Notes on a nanobody against a bacterial PIN domain

An aspartate on a strand of the target stands out at this site, with arginine and tyrosine side chains from the starting nanobody gathered around its carboxylate. The target is a bacterial PIN domain-containing protein. All structures and outcomes here are model predictions, and none comes from an experiment.

Target sequence: MIYPTLTSIPDNADVLLDANIFIYAFAQKSSECLDLLKRCANEEVVGITTLEVVNEATHRLMLAEALDKGFITKGTADQLKKQRAKIPSLTNYWTSVSTIFQMNLLVLESDKQRLYQAHNIRSQYGLLTNDSLIIAAAMEYGIKLLATNDTDDMGTIPMISIYKPSDI

Starting nanobody: QVKLQESGGGLVQPGGSLRLSCASSVPISDFYRMGWYRQAPGKQRELVAGIYAGGKALYADSVKGRFTISRDDAKNTVFLQMNSLTTEDTAVYYCNARDEDTDSETAYWGQGTQVTVSS

Computed backbone of the complex, before any changes:
């Protein structure tokens, strides 16, 4: 299945952003992801995300920095745990995460109701925990557009329109 | 033809409250999302609060806990209750409505209402 690209997201659309959009933008792996974030910052698109997504992006960017600095050889949490003394020297990931808070994004709060709905979604569609929380947020608010590179898992969800980076 | 009419703006002291209203010429249940944007002099227009057809609301971080968006479908009206106002809330406030989720070029705008917070 071919998904529309991020560049085709209409102006003024309400779009939910998955963690890989932030990760690919800040790791400089996708100009489409970076451009989408710029459109959000410029109020050309209503960019929406969740605290869970921001936390996932934080985790992944931390590991990426540790890998880039040679503290670990695979981007795994297990390896970084063995290098605990080096964690305080990781700073670049927080600069990236702090930038998220300056991009005029609307960050949805979390509550117990979303956890219950995420369980129903996992039972129905077989998503993992983080993906089920994103879909639960979309269904809770009625947000129909999702920007993500994770089409293998998310592509089966009805009523959700996926836009995918084409430059990955 | 969709028309949005704002009211309730004005001059208020810091710490004060205002309630903005936006009356729609068509049923607001027809809209995917309604909301309020604001634009201060020399700044970009920003989304302040939105409310979806199902009643869920979202807020910019700068107004969370101080502003409340609500809807009255029987009156075809959306409200913005603004409490604990500061000078940084001074702006023209625009009502906005969108009737599509994927072709959002069809957006409707009110004329704007001035909110001025000054001592």

Numbering runs sequentially along each chain, with no antibody scheme. The aspartate is target Asp14, which forms salt bridges with binder Arg33 and Arg98 and a hydrogen bond with binder Tyr52. The starting nanobody is the first parent, and only a mutant predicted to be better takes over that role.

Assuming the binder acquires tyrosine 32 to isoleucine in CDR1 and serine 104 to glycine in CDR3, the complex is predicted to be about as stable as before. The hydrogen bond from Tyr32 to the backbone of target Gly142 goes, as does the packing of Ser104 against target Asn12. Binder Glu100 gains a salt bridge with target Lys144, which may offset the losses. The parent stays.

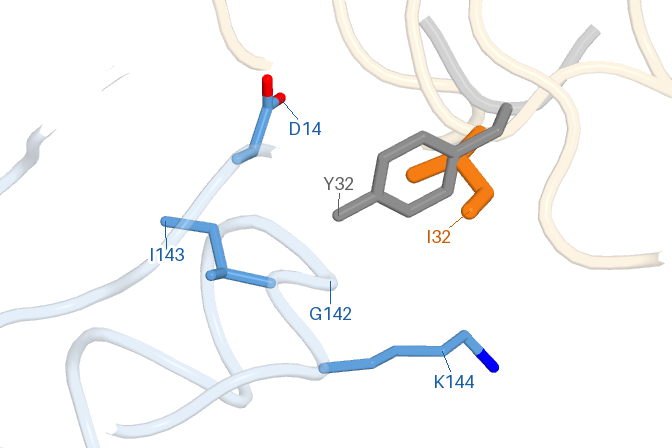
Tyrosine 32 to isoleucine near target Asp14, Gly142 and Lys144, with the old side chain gray, the new one orange and target residues blue. In every panel, a dashed line is a polar contact in that particular model; the description keeps to bonds found in a majority of the models.

Arginine 98 to lysine, in CDR3, is likely an improvement in predicted binding. Lysine keeps the positive charge, the salt bridge with target Asp14 and the hydrogen bond to the backbone of target Asn12. Nearby, binder Asp101 leaves target Lys144 and hydrogen-bonds to the Asp14 backbone, though this brings like charges together. The contacts offer no clear reason for the gain. This mutant becomes the parent.

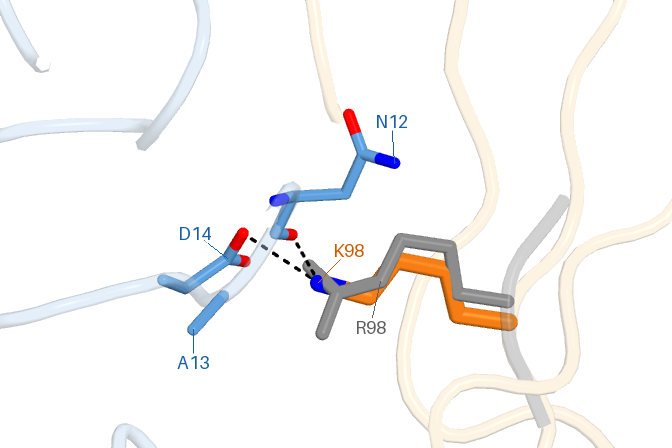
Arginine 98 to lysine, with target Asn12, Ala13 and Asp14.

The model suggests that tyrosine 32 to phenylalanine with arginine 33 to lysine, both in CDR1, leaves affinity lower than the parent's. Phe32 lacks the hydroxyl and rests against target Asp14, giving up the hydrogen bond to Gly142 and the contact with Lys144. Lys33 still pairs with Asp14. Either replacement could be responsible, and neither is kept.

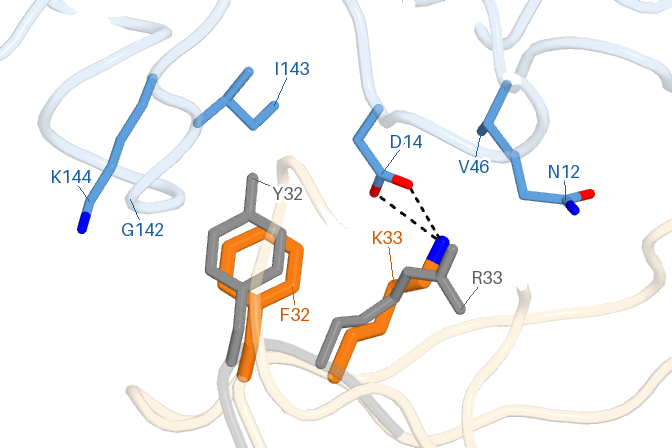
Tyrosine 32 to phenylalanine and arginine 33 to lysine, with target Asp14, Gly142 and Lys144.

Should the binder carry tyrosine 32 to aspartate, its affinity is expected to fall. The short carboxylate forms a salt bridge with target Lys144, in place of the ring's packing there and the hydrogen bond to Gly142. Binder Lys64 and Asp101 also lose hydrogen bonds to the target backbone. In this parent the new charge pair apparently does not cover the cost, and the replacement is dropped.

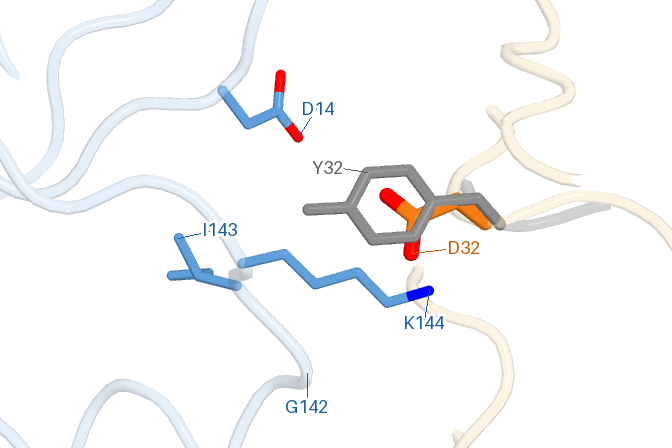
Tyrosine 32 to aspartate, with target Asp14, Gly142 and Lys144.

Due to glutamate 100 to glutamine and aspartate 103 to threonine, both in CDR3, the modelled interaction is reinforced. Glu100 only grazes target Lys144, whereas Gln100 hydrogen-bonds to it. Position 103 goes from no lasting contact to a light touch on target Pro10, and binder Tyr32 shifts its hydrogen bond from the backbone of Gly142 to that of Lys144. Shedding negative charge may suit a surface that carries Asp11 and Asp14, but the replacements cannot be credited separately. Both pass into the new parent.

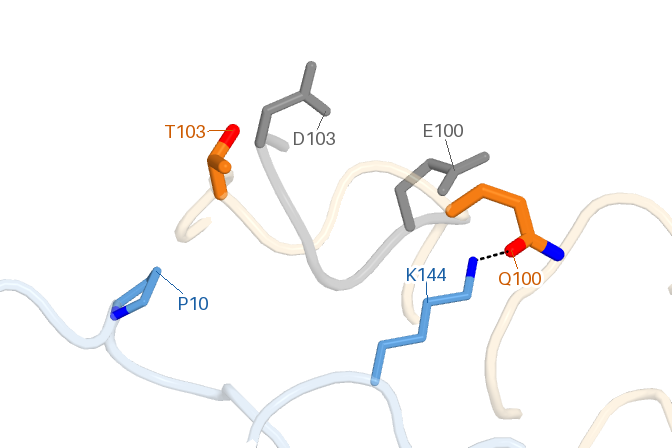
Glutamate 100 to glutamine and aspartate 103 to threonine, with target Pro10 and Lys144.

Here's my read on tyrosine 32 to serine, lysine 56 to glycine and glutamate 105 to valine, one in each CDR: probably a loss in predicted affinity. Ser32 has no stable contact where the tyrosine lies against target Asp14 and Lys144. Gly56 gives up the salt bridge with target Glu140 and nearly all the packing against that helix at Glu140 and Tyr141. Val105 settles against target Asn12 and Ala13, leaving Pro10 and Asp11. The shortened side chains at 32 and 56 are plausible causes, and the parent stays.

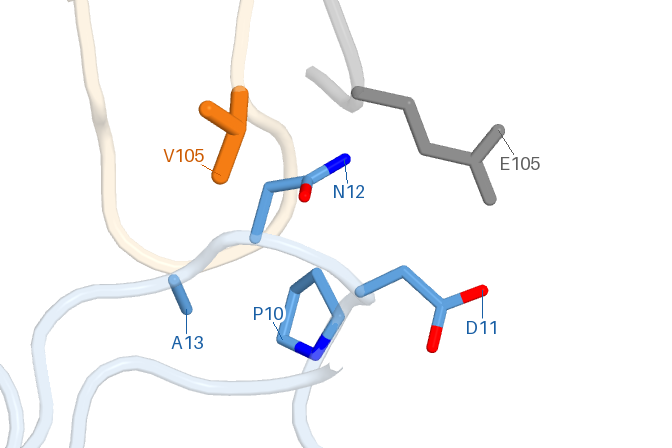
Glutamate 105 to valine, with the old binder laid onto the new pose, beside target Pro10, Asp11, Asn12 and Ala13.

Assuming the binder acquires glutamate 105 to valine alone, the complex is predicted to be more stable. Glu105 lies against target Pro10 and Asp11, close to the negative charge of the latter, and its backbone hydrogen-bonds to Asn12. Valine trades these contacts for packing against Asn12 and Ala13. Relief of charge repulsion is a reasonable explanation. The result also suggests that the preceding loss comes from position 32, position 56 or both. This mutant is the new parent.

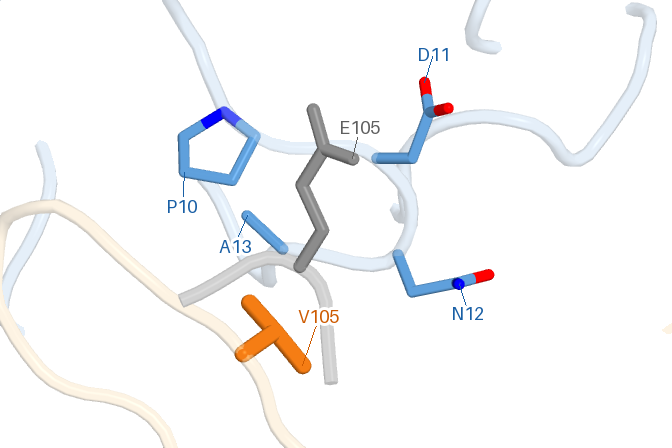
Glutamate 105 to valine, with target Pro10, Asp11, Asn12 and Ala13.

The CDR3 combination of lysine 98 to asparagine, aspartate 99 to isoleucine and threonine 102 to serine is likely a step up in computed affinity. Asn98 keeps the hydrogen bond to the backbone of target Asn12 but loses the salt bridge with Asp14. Position 99 has no persistent target contact before or after. Ser102 keeps a backbone hydrogen bond to target Tyr163 and loses the threonine's packing against Ser161. These contacts do not explain the gain, though they show that a charge at 98 is dispensable in this combination. All three replacements are carried forward.

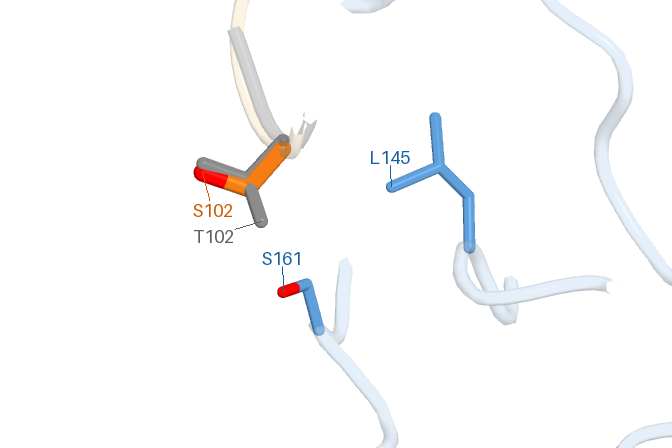
Threonine 102 to serine, with target Leu145 and Ser161.

The model suggests that arginine 33 to glutamine leaves affinity far lower than before. Arg33 lies against target Asp14 and forms a salt bridge with it, while the shorter, neutral glutamine holds no lasting contact. Binder Tyr32 and Asn98 also lose hydrogen bonds to the backbones of target Lys144 and Asn12. With position 98 now neutral, Asp14 is left without a charged partner, which may account for the size of the loss. The parent keeps Arg33.

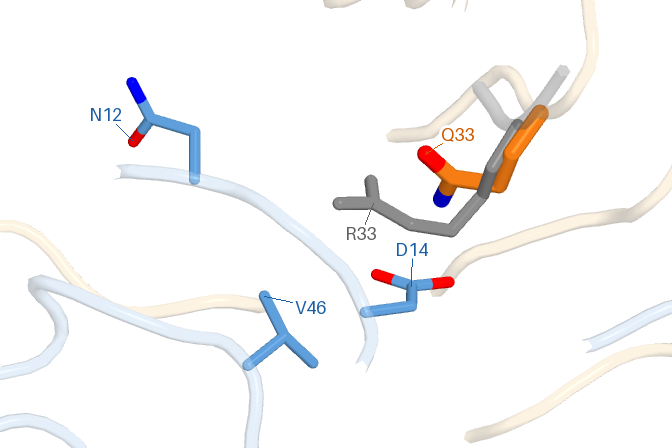
Arginine 33 to glutamine, with target Asn12, Asp14 and Val46.

Should the binder carry tyrosine 52 to histidine in CDR2, its affinity is predicted to drop. Histidine still hydrogen-bonds to target Asp14, and it adds a hydrogen bond to the Tyr141 backbone and a contact with Gly142. It loses the tyrosine's packing against target Tyr141 and Ile143. The larger ring probably covers this hydrophobic patch better than the more polar imidazole, and Tyr52 stays.

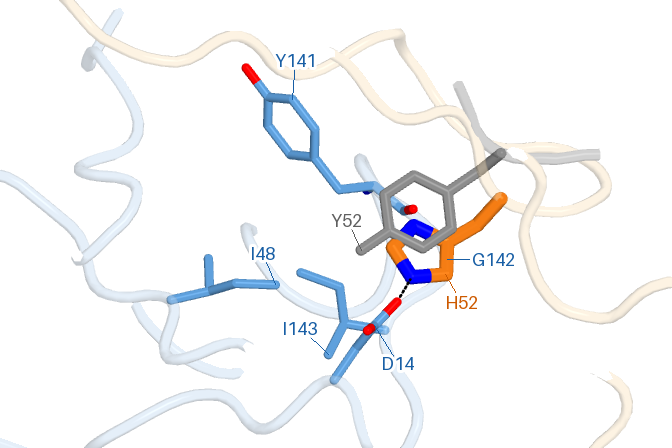
Tyrosine 52 to histidine, with target Asp14, Tyr141, Gly142 and Ile143.

My read on tyrosine 32 to serine, lysine 56 to phenylalanine and asparagine 98 to lysine: probably a large loss in predicted affinity. Ser32 again falls out of contact, losing the tyrosine's packing and its hydrogen bonds to target Gly142 and Lys144. Phe56 still lies against target Glu140 and Tyr141 but cannot form the salt bridge. Lys98 regains its charge pair with target Asp14 without rescuing the mutant. No single replacement can be blamed, and the parent is unchanged.

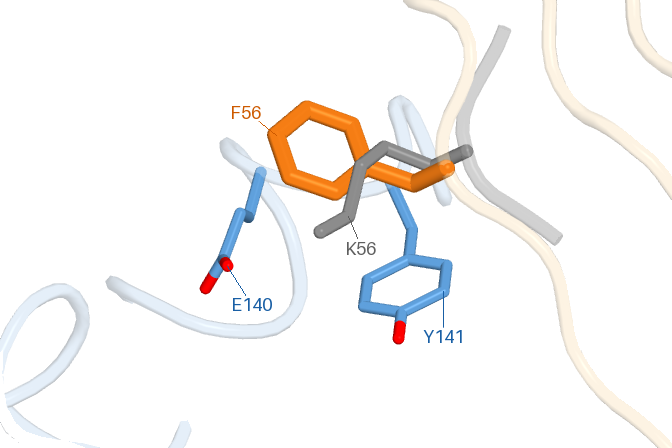
Lysine 56 to phenylalanine, with target Glu140 and Tyr141.

Due to tyrosine 32 to arginine, the modelled interaction is severely undermined. Arginine forms a salt bridge with target Asp14 but abandons the packing against Lys144 and the hydrogen bonds to the Gly142 and Lys144 backbones. Binder Gln44 and Leu58 lose packing as well. Since binder Arg33 already pairs with Asp14, a further positive charge may add little, and it may sit poorly near target Lys144. The parent stays.

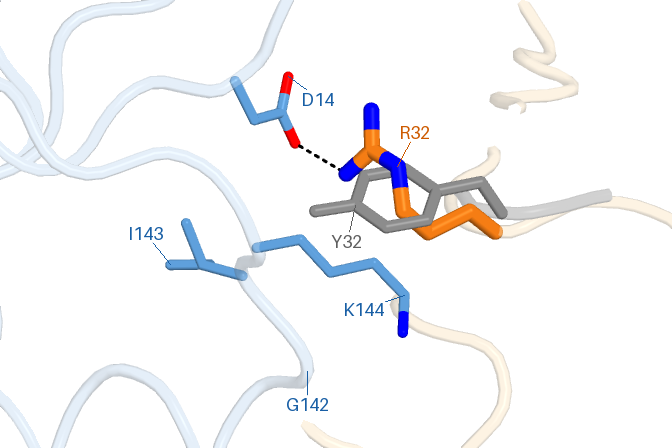
Tyrosine 32 to arginine, with target Asp14, Gly142 and Lys144.

Tyrosine 32 to aspartate, now on the current parent, is likely a wash for predicted binding. As before, the tyrosine's packing and hydrogen bonds give way to a salt bridge with target Lys144. This time binder Gln100 also gains a backbone hydrogen bond to Lys144. That bond, or the less acidic CDR3, may explain why the same replacement is costly in the earlier parent and tolerated here. It is not carried forward.

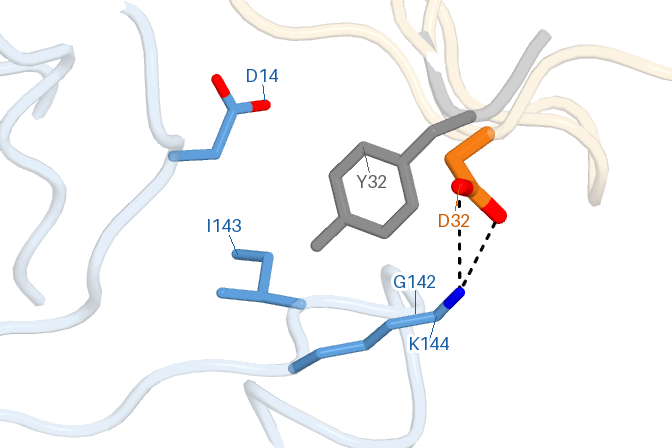
Tyrosine 32 to aspartate, with target Asp14, Gly142, Ile143 and Lys144.

The model suggests that threonine 103 to arginine leaves affinity about where it was. Thr103 only brushes target Pro10 and Tyr163, and the longer arginine reaches Pro4 without finding a charged partner. The position seems peripheral, and the parent keeps threonine.

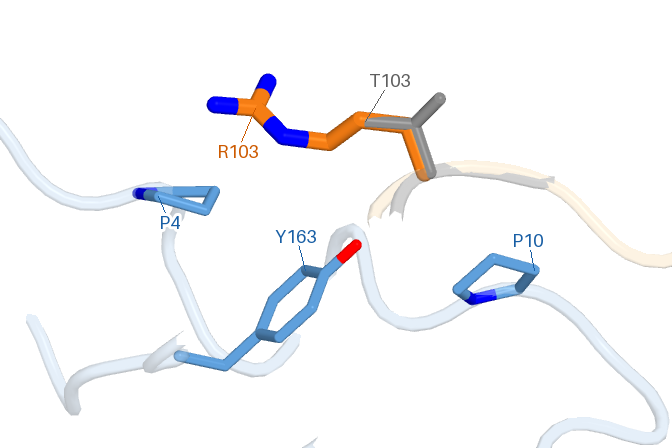
Threonine 103 to arginine, with target Pro4, Pro10 and Tyr163.

Should the binder carry leucine 58 to isoleucine in CDR2, its affinity is expected to hold steady. Both isomers rest against target Leu106, and isoleucine exchanges a contact with Ile48 for one with Tyr141. This looks like an even trade on a hydrophobic surface, and the parent stays.

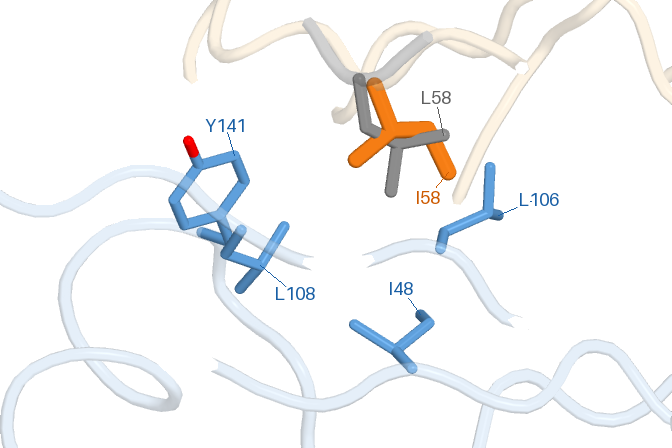
Leucine 58 to isoleucine, with target Ile48, Leu106, Leu108 and Tyr141.

The best design overall is this last parent, which has a confidently modelled interface and is predicted to bind far better than the start. All its changes lie in CDR3: Asn98, Ile99, Gln100, Ser102, Thr103 and Val105.

Final sequence: QVKLQESGGGLVQPGGSLRLSCASSVPISDFYRMGWYRQAPGKQRELVAGIYAGGKALYADSVKGRFTISRDDAKNTVFLQMNSLTTEDTAVYYCNANIQDSTSVTAYWGQGTQVTVSS

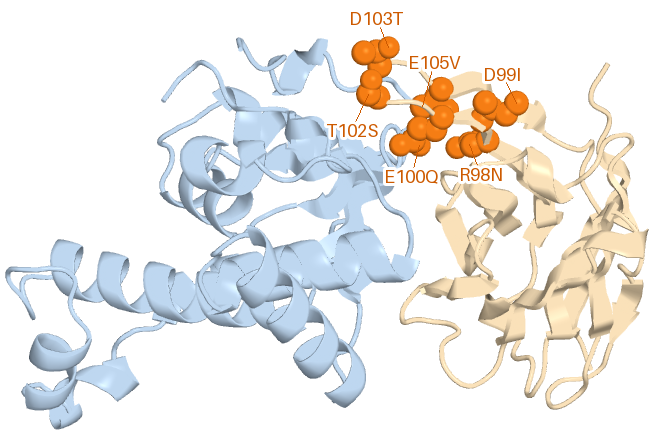
The whole final complex, with the target pale blue, the binder pale orange and the side chains that differ from the start as orange spheres.

The predictions favor a binder built around target Asp14. Binder Arg33 supplies the positive charge, and Tyr52 adds a hydrogen bond while covering target Tyr141 and Ile143. At binder position 32, nothing tried beats tyrosine, which reaches the backbone of target Gly142 and Lys144, although aspartate in one parent and isoleucine in a double mutant are tolerated. Binder Lys56 pairs with target Glu140, but its contribution is never tested alone. Leucine or isoleucine at 58 suits the patch around target Leu106. Framework residues Gln44, Leu47 and Lys64 extend the interface and remain untested.

In CDR3, the predictions favor neutral side chains: a hydrogen-bond donor at 98 for the backbone of target Asn12, glutamine at 100 as part of a paired change, and a small hydrophobic residue at 105 against target Asn12 and Ala13. They argue against glutamate at 105 beside target Asp11, loss of the charge at 33, histidine at 52, arginine at 32, and giving up Tyr32 and Lys56 together.